The target is a DUF1573 domain-containing protein from Cytophagales.

Target sequence: MRYIFLTLLSIALFSCGSNQEKSATSSLDDKLPKFEFAEDIKNTDFGTLKEGQQVEHTYKFKNAGDFPLIINNVSASCGCTIPEWPREPIGPGEEGAILVRFNSKGKQGQQFKTVTIFANTNPATTDIQFKADVEAAKDSTATGSI

Starting minibinder: QILYFSSERLGDYLIQIQQFFRKYGEEEGGKDYYKAILYLYREDKPEPVMFEVPFEKDSEEEAERAMKELKERAEEYIQQ

The two are predicted to dock like this:
């Protein structure tokens, strides 16, 4: 009778069964598309611009995940910033680029702008951040009117 | 700007759901973007299946409707 109560045998190991299913789910999450940028995207500095100047920068990246990277949208914090991005899926290990164009017209002083990428990554958003210092254009028109 | 994210496994599928609504800064008049997207992944398929539902404004009611529609579409697809 007590020999059958070797409950020590029937136990311990099955308590951990549910953990393996979570590990399998986590493993698939690790395969999701992932941006691998060639540079630090949080600290782009366009330096000093004269008002009316336009500058652009290309952010090159690789899809470091195992599924195609799909960019749903790229949005800018202002209409002064125009992003361009690939519309086609970017396969595993393949490269792409985000072009950011900034127009300083109507701006003065320190500018801090954010470009947000929406994609099938985890997390779904990736923020590009840049700054510029915009100086006033030459004053000849400002002083000459009256 | 509110972003929802969930992932879960159902059979051979990983389901990834994303909701976006993005309102840009007051100073610049940026564009709003409202969309709910669901991806279905399988390891034996090179591309995910994607469903999307736009919604028109930043409201919990609109977001819940979009989510319900996405889940219904995904369930119908999986059961075929």
């Amino acid at each position: 009778m007590r020999y059958i109560f070797l409950t020590l045998l029937s136990i311990a190991l099955f308590s951990c069964g549910s953990n393996q299913e979570k590990s399998a789910t986590s493993s698939l999450d690790d395969k999701l598309p992932k941006f691998e940028f060639a540079e630090d995207i949080k600290n782009t500095d366009f330096g000093t611009l004269k008002e009316g100047q336009q500058v652009e920068h290309t952010y090159k990246f690789k899809n470091a995940g195992d599924f195609p990277l799909i960019i749903n949208n790229v949005s800018a914090s202002c209409g002064c910033t125009i992003p361009e991005w690939p519309r086609e899926p970017i396969g595993p290990g393949e490269e792409g680029a985000i072009l950011v164009r900034f127009n300083s017209k109507g701006k003065q002083g320190q500018q801090f702008k954010t470009v947000t990428i929406f994609a099938n990554t985890n997390p779904a958003t990736t923020d590009i951040q840049f700054k510029a210092d915009v100086e006033a254009a030459k004053d000849s028109t400002a002083t000459g009117s009256i | 700007q509110i972003l929802y994210f969930s992932s879960e496994r159902l059979g051979d599928y990983l389901i990834q759901i994303q909701q976006f609504f993005r309102k840009y800064g007051e100073e610049e008049g940026g564009k709003d973007y409202y969309k709910a997207i669901l991806y279905l992944y399988r390891e034996d398929k090179p591309e995910p299946v994607m469903f999307e539902v736009p919604f028109e404004k930043d409201s919990e009611e609109e977001a819940e409707r979009a989510m319900k529609e996405l889940k219904e579409r995904a369930e119908e697809y999986i059961q075929q």

All structures and changes in binding described here are computed predictions, not laboratory measurements.

## Trial 1: Leu14 and Arg22

L14V/R22L weakens predicted binding and is dropped. Leu14, on the binder's second strand, lies against the target's Leu28 and Leu32, while the shorter valine reaches only Leu28 as the binder repositions. Position 22 has no consistent contact either way. Lost hydrophobic contact is a plausible cause, though neither change is tested alone.

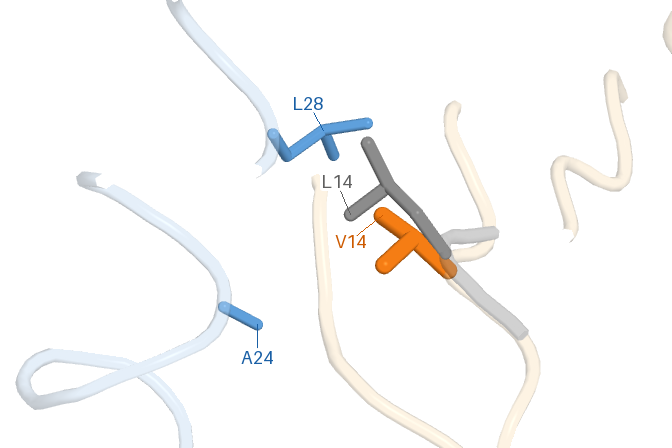
L14V near target Ala24 and Leu28, with the old binder overlaid on the new pose (old side chain gray, new one orange, target residues blue). Dashes in these pictures mark polar contacts in a single prediction; the text goes by what most predictions agree on, which may be fewer bonds.

## Trial 2: Tyr39 and Glu43

With Y39T/E43M, predicted affinity falls sharply. Tyr39, on the third strand, hydrogen-bonds to target Asn72 and rests against Asn120. Glu43, in the following loop, contacts target Leu28 and forms a salt bridge with Lys31. The variant gives up both an aromatic ring and a negative charge, and it cannot be placed reliably on the target.

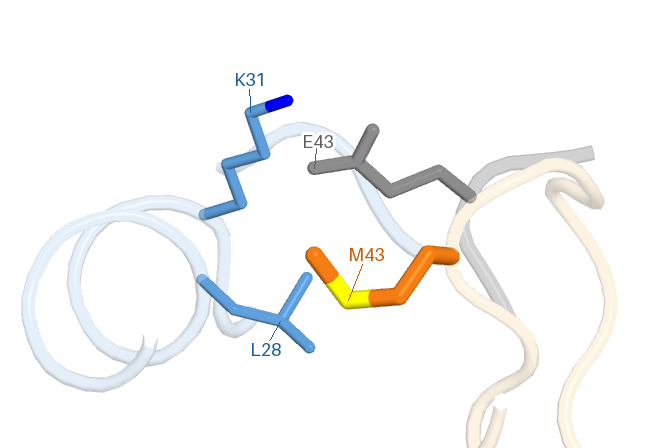
E43M beside target Leu28 and Lys31, overlaid on the earlier pose.

## Trial 3: Ser7 and Glu47

S7D/E47R is predicted to impair binding severely. Ser7, on the first strand, only grazes target Asp29, and the loop residue Glu47 only grazes Pro68. An aspartate near Asp29 could be repelled, but the variant has no dependable pose, and the reversed charge at 47 may also contribute.

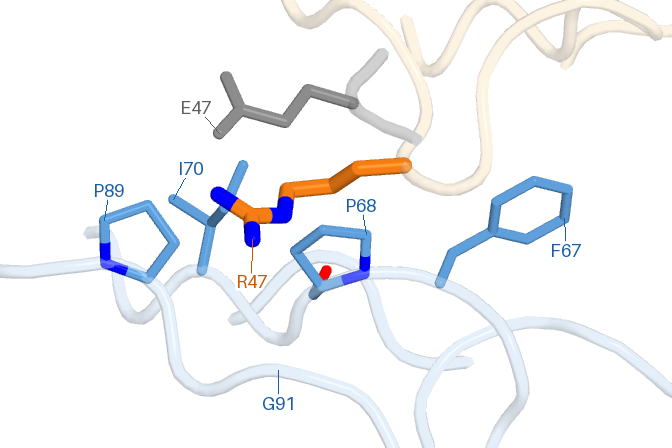
E47R with target Phe67, Pro68, Ile70, Pro89 and Gly91, overlaid on the earlier pose.

## Trial 4: Glu47

E47M leaves predicted binding about the same. Methionine settles against the target's Pro68 and Pro89, while binder Arg9 gains contact with Leu28 and binder Pro48 with Ile70. The negative charge at 47 appears dispensable, yet the extra nonpolar contact brings no clear benefit. The starting design remains the running best.

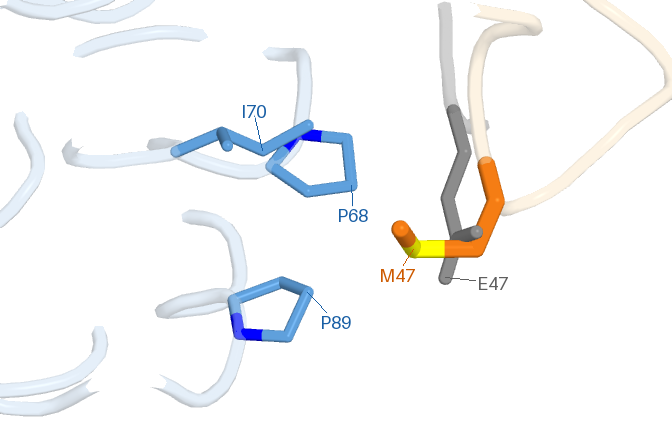
E47M near target Pro68, Ile70 and Pro89.

## Trial 5: Glu43

Predicted binding is weaker with E43V, which is not kept. Valine is short and uncharged, so it cannot reproduce the salt bridge to target Lys31, and the binder's placement becomes uncertain. This single change shows that Glu43 matters to the prediction, probably through that charge pairing.

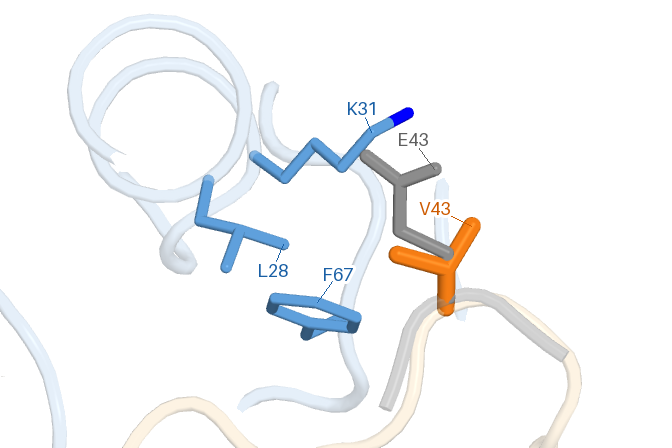
E43V near target Leu28, Lys31 and Phe67.

## Trial 6: Phe21 and Lys45

F21P/K45R raises predicted affinity and becomes the running best. Phe21, on the second strand, has no lasting contact, whereas Pro21 sits against target Phe118 and makes a backbone hydrogen bond to Asn73. Loop position 45 merely brushes target Phe67 with either side chain. The binder resettles, and its Phe5 trades target Asn122 for Ala124. Proline's restricted backbone may suit this spot, but the pair does not separate the two changes.

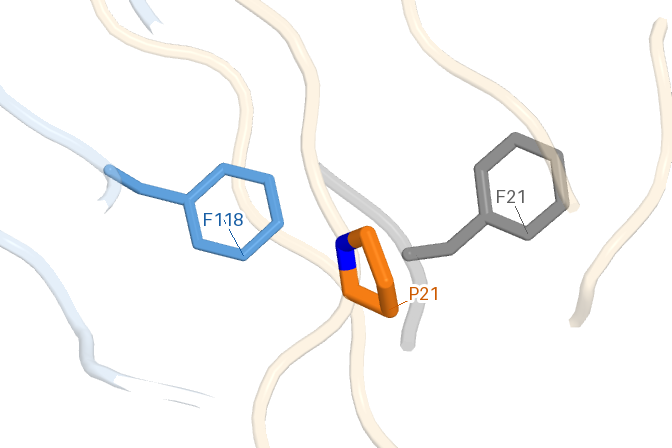
F21P beside target Phe118, with the old binder overlaid on the new pose.

## Trial 7: Leu14 and Phe20

Predicted affinity falls with L14K/F20Y, so the running best stands. Leu14 contacts target Leu28, Asp29 and Leu32. In a shifted pose, lysine keeps Leu28 and forms a salt bridge with Asp29, but loses Leu32. Tyr20, on the same strand, retains Phe20's contacts with target Asn72, Asn73 and Phe118. As with Val14, the decline accompanies a loss of Leu32, suggesting that covering this leucine is worth more than the new charge pair.

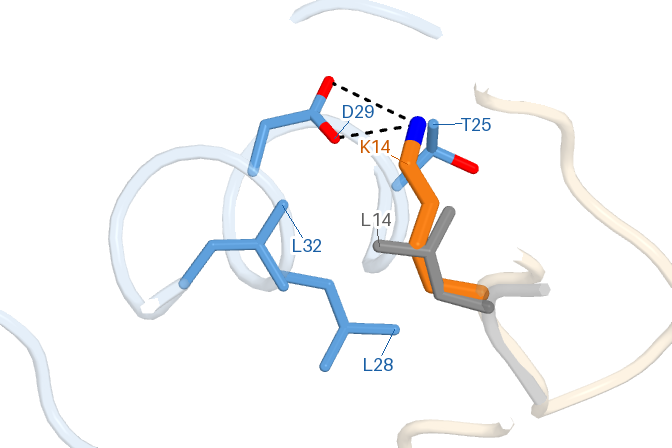
L14K among target Thr25, Leu28, Asp29 and Leu32.

## Trial 8: Asp12 and Arg22

D12E/R22A is predicted to improve binding, and both changes are carried forward. Loop position 12 stays at the fringe of target Leu28. Arg22, by now hydrogen-bonded to the backbone of target Asn72, gives way to an alanine that just reaches Asn73. The binder adjusts, bringing its Phe5 against Asn122 and its Arg9 against Leu28. The changed residues' own contacts do not explain the gain.

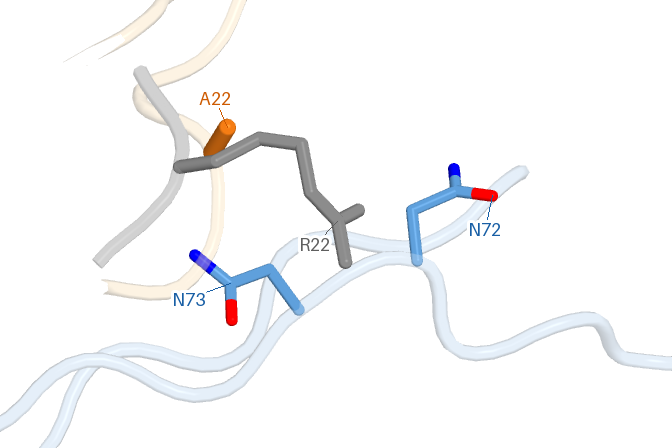
R22A near target Asn72 and Asn73.

## Trial 9: Phe5 and Arg9

F5Y/R9Y, both on the first strand, makes no appreciable difference to predicted affinity and is set aside. Tyr5 keeps the contacts with target Asn122 and Ala124 and adds a hydrogen bond to Asn122. In the altered pose, Tyr9 holds Leu28 as arginine does, and also touches Asp29 and bonds to its backbone. These hydrogen bonds may only replace ones to water.

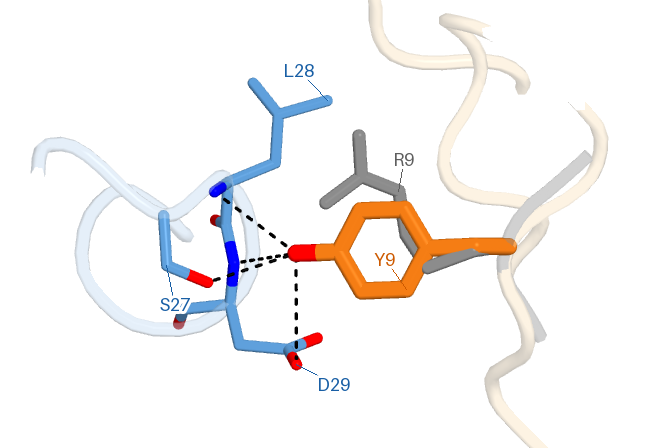
R9Y near target Ser27, Leu28 and Asp29, with the old binder overlaid on the new pose.

## Trial 10: Ser7

S7L strengthens predicted binding and joins the running best. Serine hardly meets target Asp29, while leucine reaches Leu32, which binder Leu14 and Tyr41 also cover. Fuller burial of that hydrophobic side chain is a likely reason for the gain. As the binder moves, its Gln18 adds a hydrogen bond to target Asn72, while its Phe5 loses Asn122 and its Arg9 eases away from Leu28.

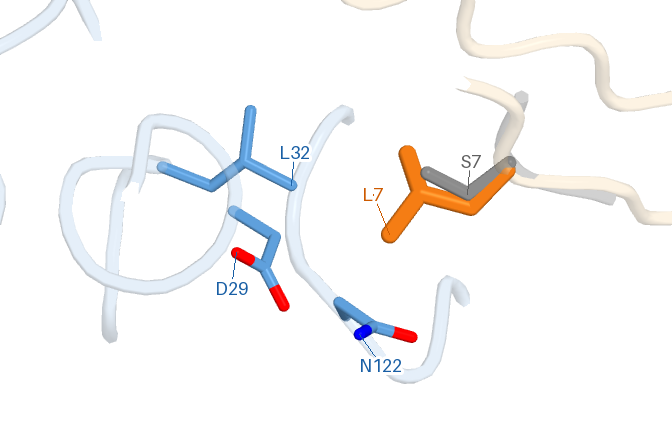
S7L with target Asp29, Leu32 and Asn122.

## Trial 11: Arg9

Predicted binding holds level with R9Y alone. Arginine now only skims target Leu28. Tyrosine leans on it and hydrogen-bonds to the backbones of Leu28 and Asp29, as well as to the Asp29 side chain. The richer contact list again yields no advantage, so Arg9 stays.

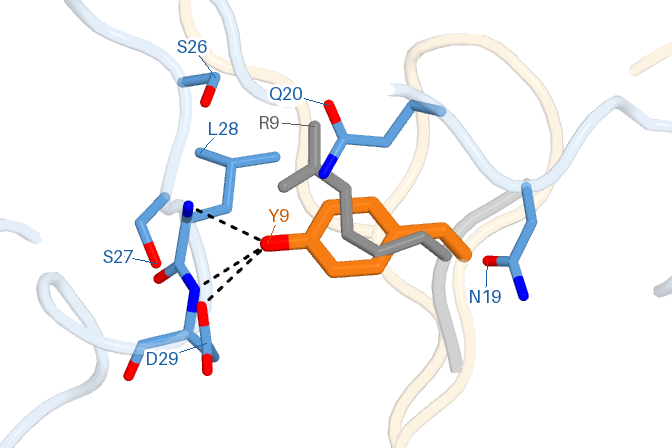
R9Y with target Asn19, Gln20, Ser26, Ser27, Leu28 and Asp29, the old binder overlaid on the new pose.

## Trial 12: Gln79

Q79N has no clear effect on predicted affinity and is not retained. The position lies in the binder's helix, where neither amide engages the target consistently. The pose moves somewhat, but a neutral result fits a conservative change away from the interface.

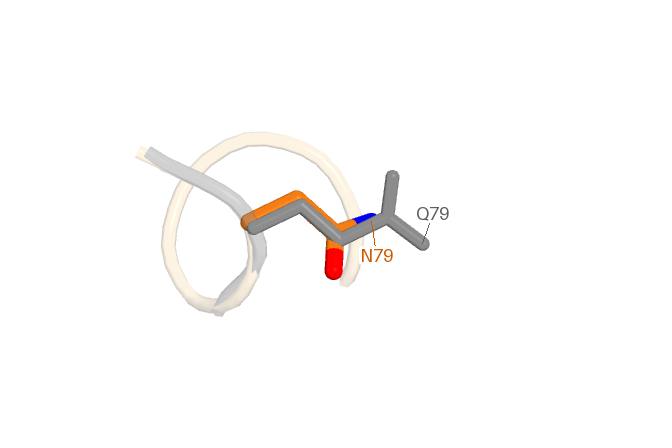
Q79N, with the old binder overlaid on the new pose and no target residue close enough to draw.

## Trial 13: Arg9 and Lys23

With R9Y/K23P, predicted binding is essentially unchanged. Tyr9 extends its packing and backbone hydrogen bonds to target Thr25 and Ser26, alongside its bonds to Leu28 and Asp29. Pro23, on the second strand, meets target Asn73 and Trp85, where lysine has no stable partner. The binder also shifts and loses the bond from its Gln18 to Asn72, which may offset any gains. Neither change is kept.

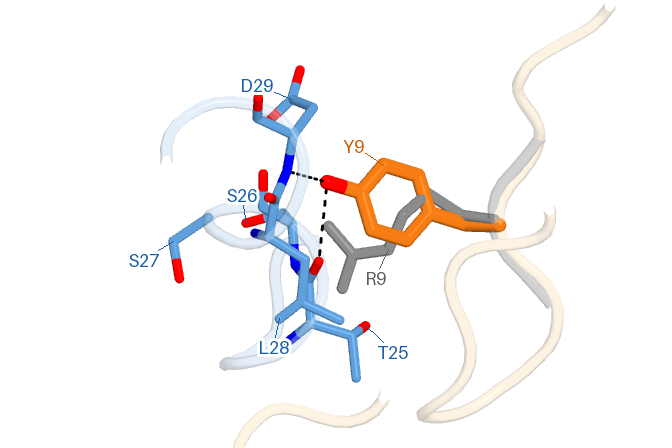
R9Y along target Thr25 to Asp29, with the old binder overlaid on the new pose.

## Trial 14: Ile37

I37V neither raises nor lowers predicted affinity noticeably. Both side chains, on the third strand, make only glancing contact with target Asn72, although the pose changes. The extra carbon of isoleucine seems to do little at the interface, and the running best is unchanged.

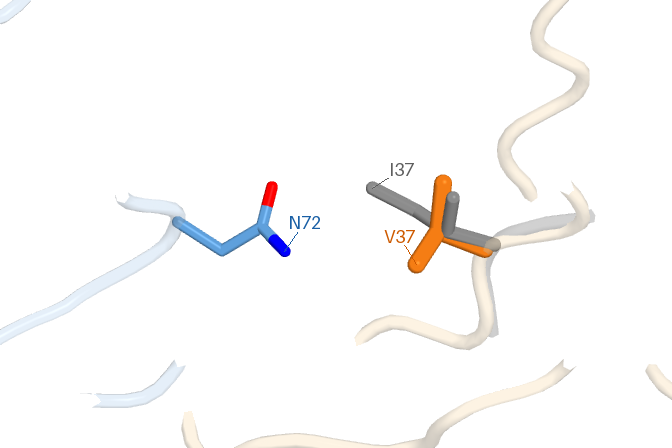
I37V beside target Asn72.

## Trial 15: Ile37 and Glu43

Predicted binding is much weaker with I37L/E43M. Leu37 fits more closely against target Asn72, and Met43 touches Leu28 and Lys31 but cannot form the salt bridge. In the rearranged complex, binder Ile2 gains Thr125 and Leu14 loses Asp29. Leu37 may share responsibility, but every variant lacking Glu43 has declined, suggesting that nonpolar contact with Lys31 cannot replace an opposite charge.

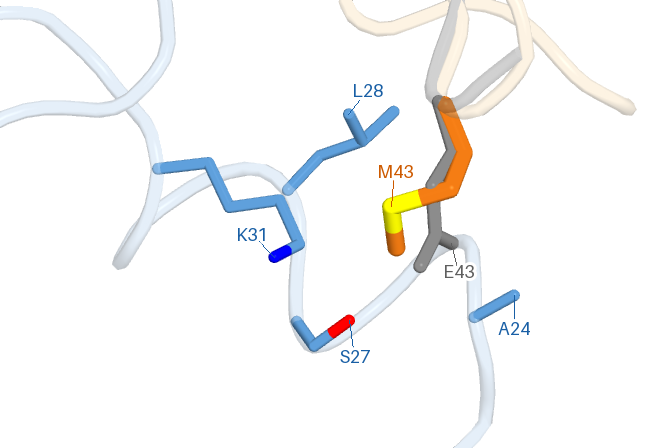
E43M with target Ala24, Ser27, Leu28 and Lys31, the old binder overlaid on the new pose.

## Trial 16: Tyr41 and Arg42

Y41E/R42L causes a large drop in predicted affinity. Tyr41, on the third strand, lays its ring against target Leu32 and Phe67 and hydrogen-bonds to Asn120. The adjoining loop residue Arg42 is only marginally in touch with Leu28 and Phe67. No trustworthy pose emerges for the variant. Replacing the ring with a charge beside hydrophobic residues is the likelier cause, though it is not isolated.

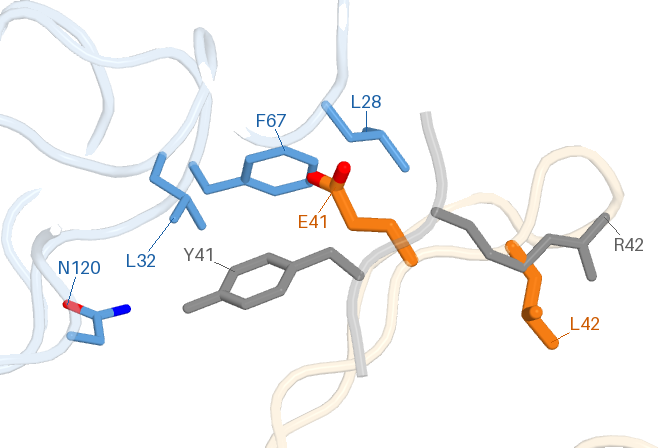
Y41E/R42L near target Leu28, Leu32, Phe67 and Asn120, overlaid on the earlier pose.

## Trial 17: Pro21

The reversion P21F is predicted to impair binding, so proline stays. Phenylalanine loses the backbone hydrogen bond to target Asn73 and the contact with Phe118. Closer contacts of binder Ile37 with Asn72 and Pro48 with Pro68 do not compensate. Because Arg45 remains, this supports a contribution from Pro21 itself in trial 6.

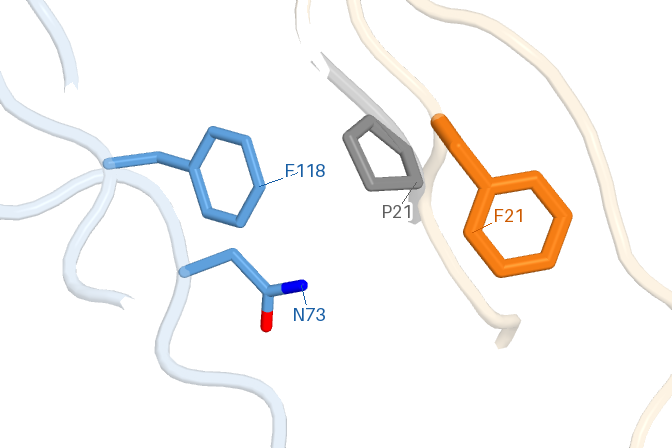
P21F near target Asn73 and Phe118.

## Trial 18: Ile37 and Tyr39

Predicted affinity stays about level with I37V/Y39F, which is not adopted. Val37 remains peripheral to target Asn72. Phe39 gives up tyrosine's hydrogen bond to Asn72 but keeps Asn120 and gains Ile70, while the binder shifts and its Pro48 meets Pro68. The hydroxyl therefore looks dispensable when the ring is retained.

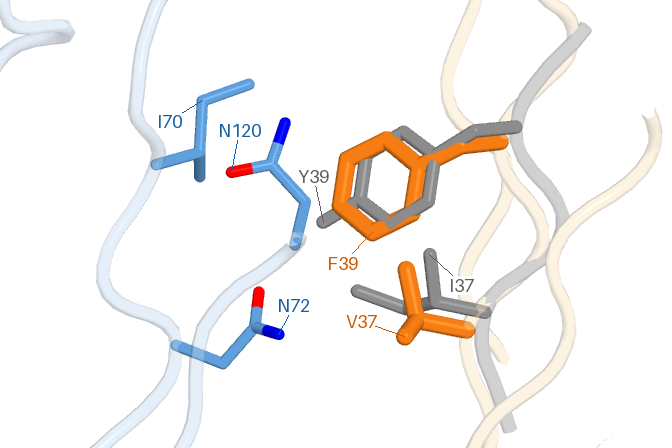
I37V/Y39F with target Ile70, Asn72 and Asn120.

## What this target wants

The best design overall comes from trial 10 and carries S7L/D12E/F21P/R22A/K45R. Its predicted binding is far stronger than the starting design's, and its interface is modelled with confidence.

Final sequence: QILYFSLERLGEYLIQIQQFPAKYGEEEGGKDYYKAILYLYREDRPEPVMFEVPFEKDSEEEAERAMKELKERAEEYIQQ

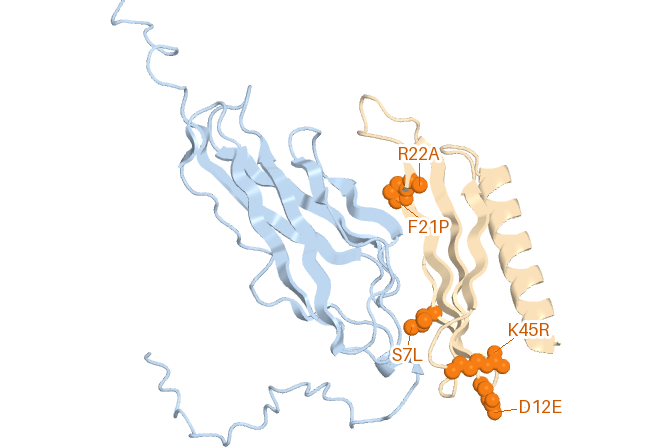
The final complex, with the target pale blue, the binder pale orange and side chains that differ from the start as orange spheres.

The predictions favor hydrophobic cover over the target's Leu28, Leu32 and Phe67, supplied by binder Leu7, Leu14 and Tyr41, with Glu43 pairing with Lys31 beside it. Along the second strand, they favor Pro21 against target Asn73 and Phe118, next to the ring of Phe20. Binder Gln16 hydrogen-bonds to the backbone of target Asn120 and Thr121, and Gln18 to the backbone of Ala119 and to Asn72. Neither glutamine is varied, so the case for keeping them rests on contacts alone. Position 39 accepts either tyrosine or phenylalanine against target Asn120.

The predictions argue against removing the charge at binder position 43 or restoring phenylalanine at 21. On the less certain evidence of paired changes, they also disfavor valine or lysine at 14, acidic residues at 7 or 41, and threonine at 39. Extra contacts from Tyr5, Tyr9, Pro23 or Met47 bring no clear predicted gain.